# Designing a minibinder for an Rrf2 family regulator

The target is a bacterial transcriptional regulator of the Rrf2 family, or possibly one domain of it. The site is largely helical, with hydrophobic side chains alongside polar and charged ones.

Target sequence: MMAKLVKFSESASLGIHAMIVLASRHGQLVPLKEIASALSASEAHLSKVLQRLHKSELLKATRGPLGGYALTREPKEISLLEVYQAIEGPLHPRSCLFSMPVCTGMACELGAFVGDLEERLRDKLANTTLADLVQG

Starting binder, 72 residues: DPWFKLGLEPDLQYLMFVMMVFSASKGLTREEKRAMRRVYRYLRRRLEAEGTADARRALAILERYHRRIEAN

Modelled complex:
Amino acid sequence: MMAKLVKFSESASLGIHAMIVLASRHGQLVPLKEIASALSASEAHLSKVLQRLHKSELLKATRGPLGGYALTREPKEISLLEVYQAIEGPLHPRSCLFSMPVCTGMACELGAFVGDLEERLRDKLANTTLADLVQG
Amino acid sequence: DPWFKLGLEPDLQYLMFVMMVFSASKGLTREEKRAMRRVYRYLRRRLEAEGTADARRALAILERYHRRIEAN
């Protein structure tokens, strides 16, 4: 059984992009509906992802009609690795990109190349902040 | 840039994520840029072969990431 170094799910992508939205509006409370609209995402799915991020203390929630979500720290202080792990859990040892026990000629060639890239990706996740992503 | 909503195959979505992260990174080495060119060429080929509206939108985003990486 092989484990991926970096899993990438719709929830992880949604959560990362939600944190980028909050970072771009740092200093404001952003209602769920506004985040969902910005991301073209269902409120139900987004709410579950935001709950994970809240449980990890990456964002804070304020109740009521003027409520919403905000980051708990400055965007420059929050790494992309922290966000990823809040949604997918801790990164695991290096593995093949496709998490398949068999690597065909084509898939294996790509997987070996991307496997090296996944080690570099872990480093980039740790050293890239939400502030870096907002500027991009 | 919600490329994750474009209905791309999982391997293409993963590689788009990789391109996004590296495009936002600072201090890319020559080797890292070379690696990203390989990813870019593979992604571009796959997306061009699909020819869908979603693939074309993903290509536009990919080109932006690629330019930022090369300018790094």

All structures and binding effects here are computed by a model, with nothing measured. Each design alters the parent sequence, meaning the best binder so far, and substitutions are always in the binder.

## 1. What do Pro2 to Asn and Met36 to Ala do?

Predicted binding is unchanged, so the parent sequence stays. In the opening loop, Asn2 meets target His17, while Ala36 in helix 2 gives up most of methionine's contact with target Leu117. Other contacts come and go, and the effects may cancel.

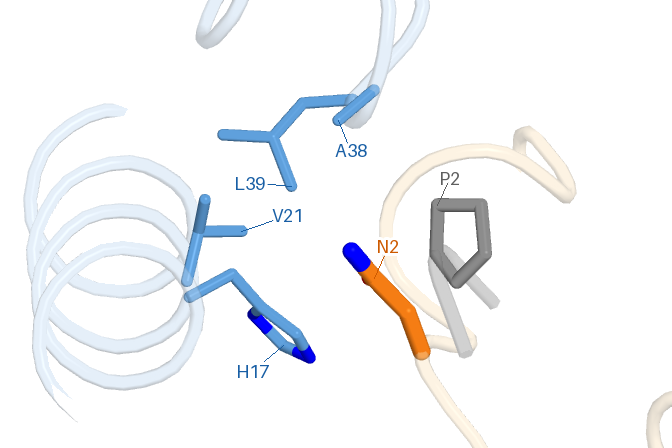
Pro2 to Asn near target His17 and Leu39, with the old side chain gray, the new one orange and target residues blue. Here and below, any dashes link polar atoms that lie close in one sampled model; the discussion ignores those that don't recur across predictions.

## 2. How do Phe4 to His, Glu32 to Asp and Ala35 to Ile fare?

Predicted binding is improved, and all three carry forward. Loop residue His4 still lies against target Ser13 and Leu14, adding a hydrogen bond to Ser13 that phenylalanine cannot make. In helix 2, Asp32 keeps the salt bridges to target Arg120 and Lys124, while the larger Ile35 reaches target Asp116 and Arg120 as well as Phe113. This design alone cannot apportion the credit.

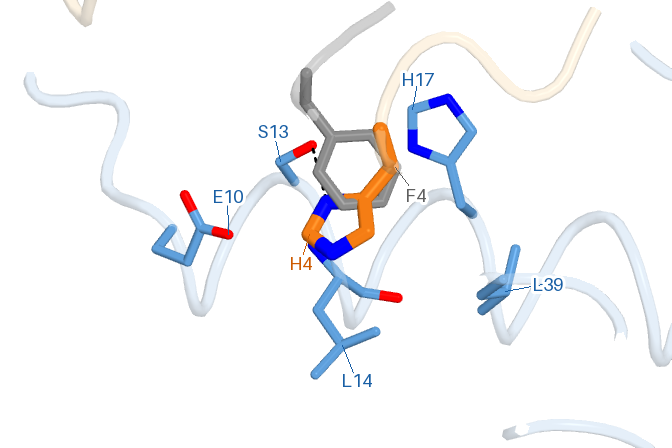
Phe4 to His beside target Ser13, Leu14 and His17.

## 3. What follows from Asp11 to Arg and Leu15 to Tyr?

The design scores level with the parent sequence and is set aside. In helix 1, Arg11 only grazes target Met106. Tyr15 trades that methionine for target Leu110 and Leu117, perhaps an even hydrophobic exchange.

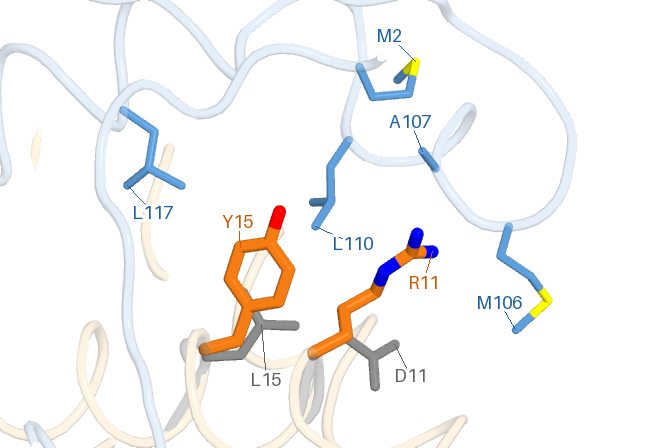
Asp11 to Arg and Leu15 to Tyr near target Met106, Leu110 and Leu117.

## 4. What does Ser25 to Ala do?

Predicted binding holds steady, and serine stays. This loop position loses its hydrogen bond to target Thr128, but alanine rests against target Lys124, which may compensate.

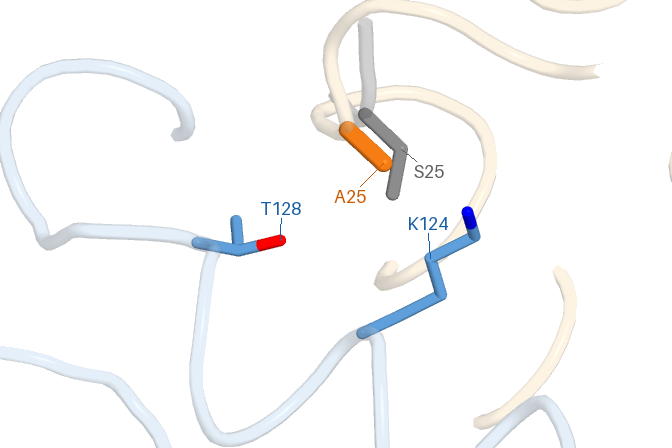
Ser25 to Ala with target Lys124 and Thr128.

## 5. How does Phe17 to Ser fare?

It is expected to reduce affinity sharply and is dropped. From helix 1, Phe17 nestles among target Phe8, Ile16 and Leu125. Small, polar serine reaches only Phe8, probably leaving this hydrophobic patch poorly covered.

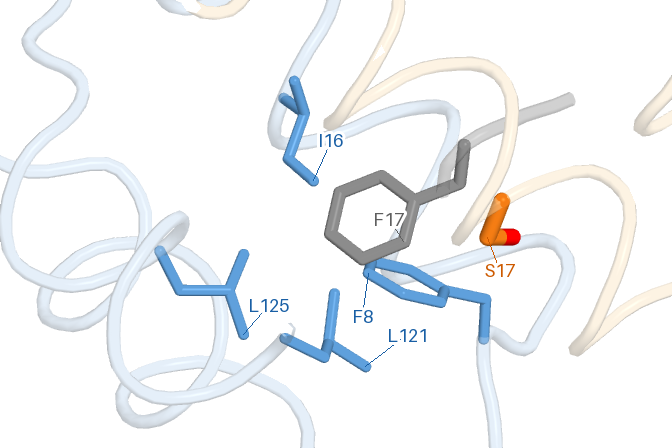
Phe17 to Ser among target Phe8, Ile16 and Leu125.

## 6. What happens with Tyr42 to Pro?

The design scores above the parent sequence and replaces it. Tyr42 in helix 2 contacts target Gly105, Met106 and Glu109, hydrogen bonding to the Met106 backbone, whereas proline makes no lasting contact. The contacts do not explain the gain.

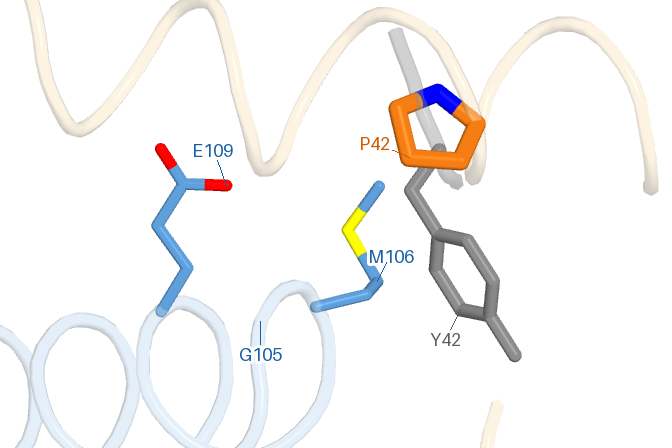
Tyr42 to Pro near target Gly105, Met106 and Glu109.

## 7. What does Leu15 to Tyr do alone?

Predicted binding is unchanged, and leucine stays. Leu15 now sits against target Met2, while tyrosine merely skims target Ala3, Leu5 and Leu117. The position seems to accept either side chain.

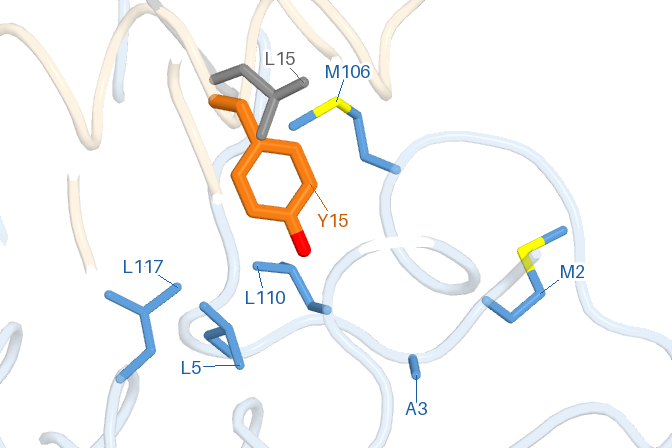
Leu15 to Tyr near target Met2, Ala3, Leu5 and Leu117.

## 8. How do Lys5 to Arg and Gln13 to Lys fare?

The design is about as likely to bind, by the model, and is not adopted. Loop residue Arg5 hydrogen bonds to the backbone of target Ala38. In helix 1, Lys13 exchanges glutamine's hydrogen bonds to target Glu10 and Ser13, and its contact with Phe8, for a salt bridge to Glu10.

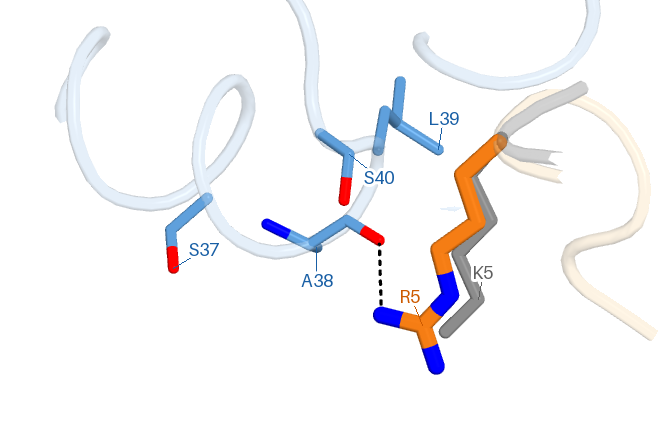
Lys5 to Arg beside target Ala38, Leu39 and Ser40.

## 9. What follows from Ala24 to Ser and Asp32 to Leu?

Predicted binding is greatly reduced, and both are discarded. The model cannot place this binder reliably, so its contacts are unknown. Leucine cannot form Asp32's salt bridges to target Arg120 and Lys124, and serine adds polarity where helix 1 meets target Leu133. Either could be responsible.

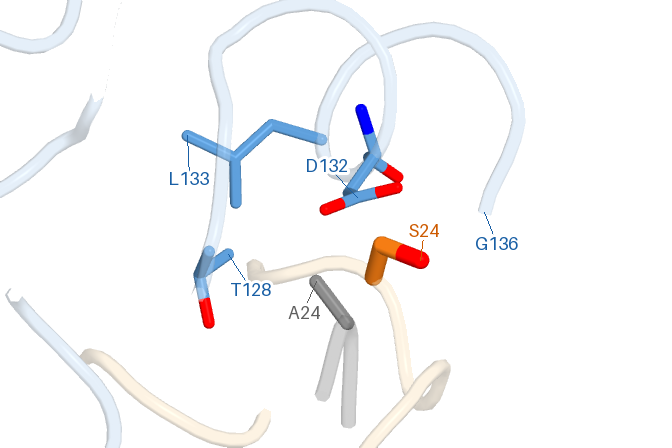
Ala24 to Ser, overlaid on the parent's pose, near target Asp132 and Leu133.

## 10. What does Lys5 to Arg do alone?

It is expected to hurt, so lysine stays. Both side chains only brush target Leu39 and Ser40, and arginine's hydrogen bond from design 8 is absent. Binder His4 also loses contact with target Glu10. The comparison suggests that Lys13 offsets a cost in design 8.

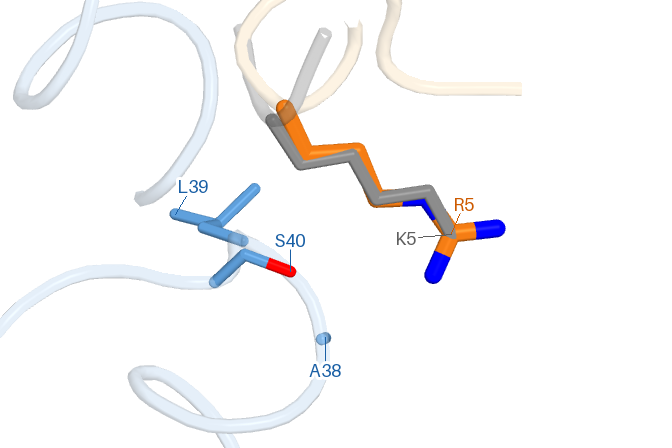
Lys5 to Arg with target Ala38, Leu39 and Ser40.

## 11. What happens with Pro10 to Leu, Tyr14 to His and Ala24 to Phe?

These helix 1 substitutions score far below the parent sequence and are dropped. His14 lacks tyrosine's hydrogen bond to target Glu118, Leu10 finds no stable partner, and Phe24 keeps target Leu133 but loses Asp132. The binder shifts, parting its Trp3 from target His17 and breaking its His4 bond to target Ser13. No single substitution can be blamed.

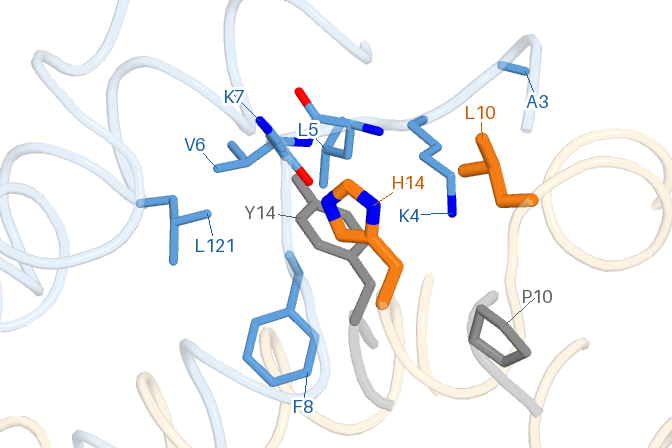
Tyr14 to His and Pro10 to Leu near target Lys4, Lys7 and Phe8.

## 12. How do Pro2 to Asn and Gln13 to Lys fare?

The pair is expected to enhance affinity and joins the parent sequence. Asn2 hydrogen bonds to the backbone of target Ala38, and positive Lys13 again pairs with negative target Glu10. Both contacts plausibly contribute, though neither substitution is tested alone.

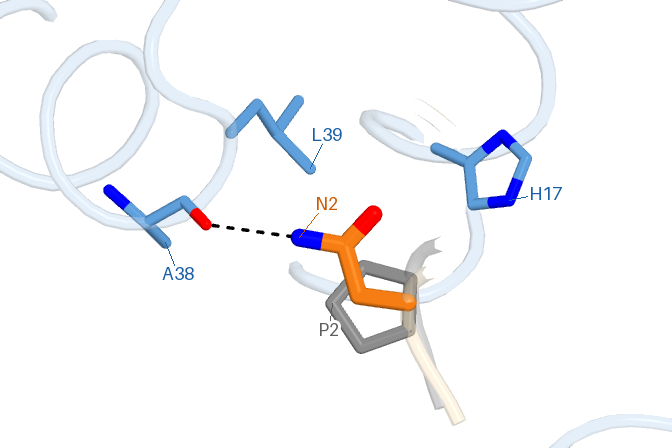
Pro2 to Asn beside target His17, Ala38 and Leu39.

## 13. What does His4 to Phe do?

Predicted binding falls steeply, so histidine stays. Phenylalanine lies against target His17 and Leu39, without the hydrogen bond to Ser13, and binder Asn2 loses its bond to target Ala38. This isolated reversal suggests that His4 contributes to the gain in design 2.

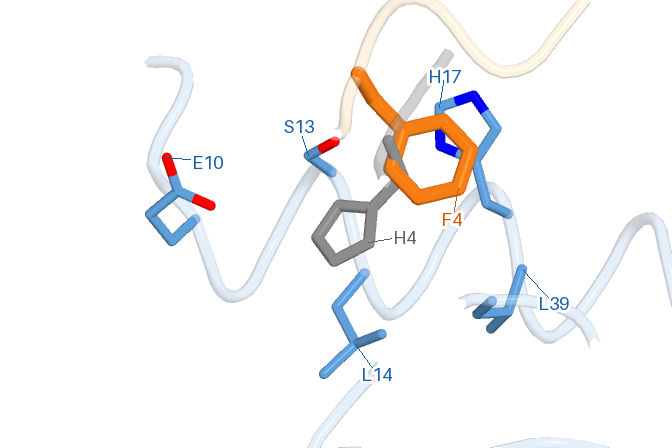
His4 to Phe among target Ser13, Leu14, His17 and Leu39.

## 14. What about His4 to Phe with Ala60 to Glu?

This design also scores far below the parent sequence and is dropped. Position 60 in helix 3 has no lasting target contact either way. Phe4 now covers target Ser13, Leu14 and His17 as histidine does, which points to the missing hydrogen bond as the likely cost.

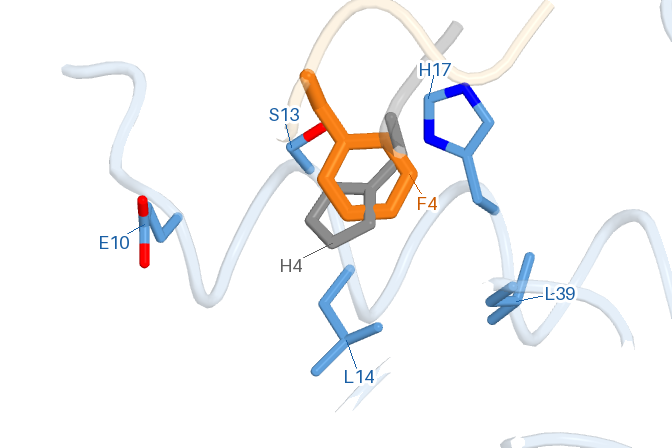
His4 to Phe beside target Ser13, Leu14 and His17.

## 15. How does Arg68 to His fare?

Predicted binding is reduced, and arginine stays. Either residue in helix 3 makes only glancing contact with target Gly136, so the contacts leave this unexplained.

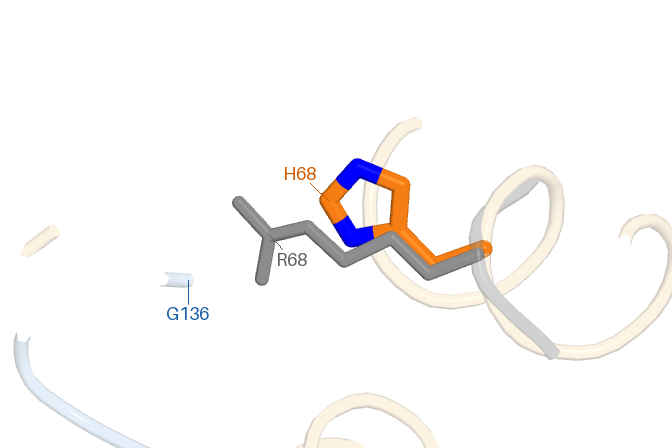
Arg68 to His near target Gly136.

## 16. What follows from Tyr14 to Trp, Phe22 to Trp and Ile35 to Thr?

The design is less likely to bind, by the model, and is set aside. Trp14 adds a hydrogen bond to the backbone of target Val6, and Trp22 keeps phenylalanine's partners. Thr35 hydrogen bonds to target Arg120 but loses Leu117. Extra bulk or lost hydrophobic contact may outweigh the new bonds.

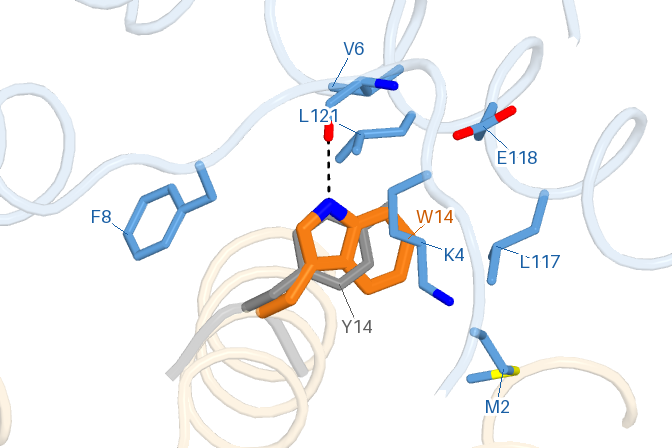
Tyr14 to Trp near target Val6, Phe8, Leu117 and Glu118.

## 17. What do Asn2 to Met and Lys5 to Trp do?

Together they are expected to hurt, and neither is kept. Binder Met2 loses the hydrogen bond to target Ala38. Trp5 settles against target His17, while binder Trp3 leaves target Phe8 and binder His4 leaves target Ser13. The loop appears to rearrange at the expense of its polar contacts.

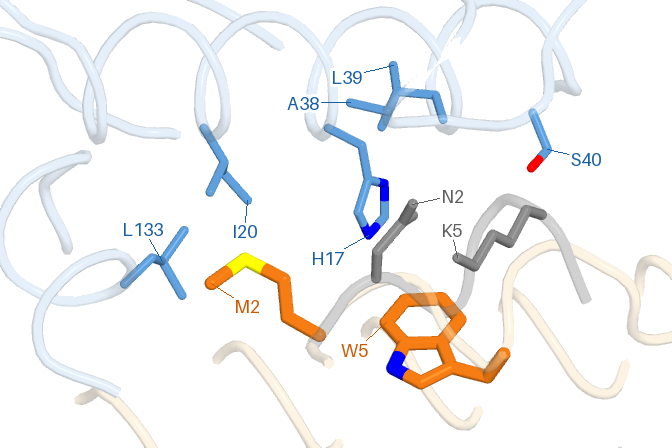
Asn2 to Met and Lys5 to Trp near target His17, Ala38 and Leu39.

## The resulting binder and what the target wants

Design 12 is the best overall and scores far above the start, with a confidently predicted interface. It carries Pro2 to Asn, Phe4 to His, Gln13 to Lys, Glu32 to Asp, Ala35 to Ile and Tyr42 to Pro.

Final sequence: DNWHKLGLEPDLKYLMFVMMVFSASKGLTREDKRIMRRVYRPLRRRLEAEGTADARRALAILERYHRRIEAN

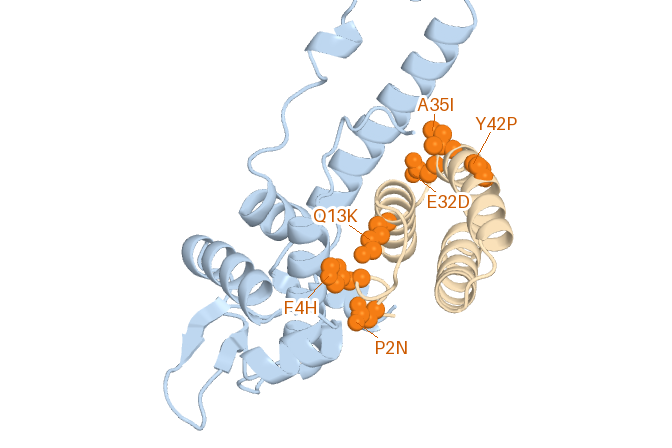
The final complex, with the target pale blue, the binder pale orange and substituted side chains as orange spheres.

The predictions favor a hydrophobic center, notably a large nonpolar side chain at binder position 17 against target Phe8, Ile16 and Leu125. Binder Val21, Phe22 and Ile35 extend this surface across target Phe113, Leu117 and Leu121.

Around it, they favor matched polar groups. The best supported is binder His4, whose ring both fits the surface and hydrogen bonds to target Ser13. Evidence from combined substitutions supports a hydrogen bonding residue at position 2 for target Ala38, a positive charge at 13 for target Glu10, and a negative charge at 32 for target Arg120 and Lys124. Binder Pro42 and Arg68 are preferred for unclear reasons, while positions 15 and 25 tolerate the substitutions tried.

The predictions argue against a small polar residue at 17, phenylalanine at 4, and combinations that remove the charge at 32 or pull the opening loop away from target Ser13.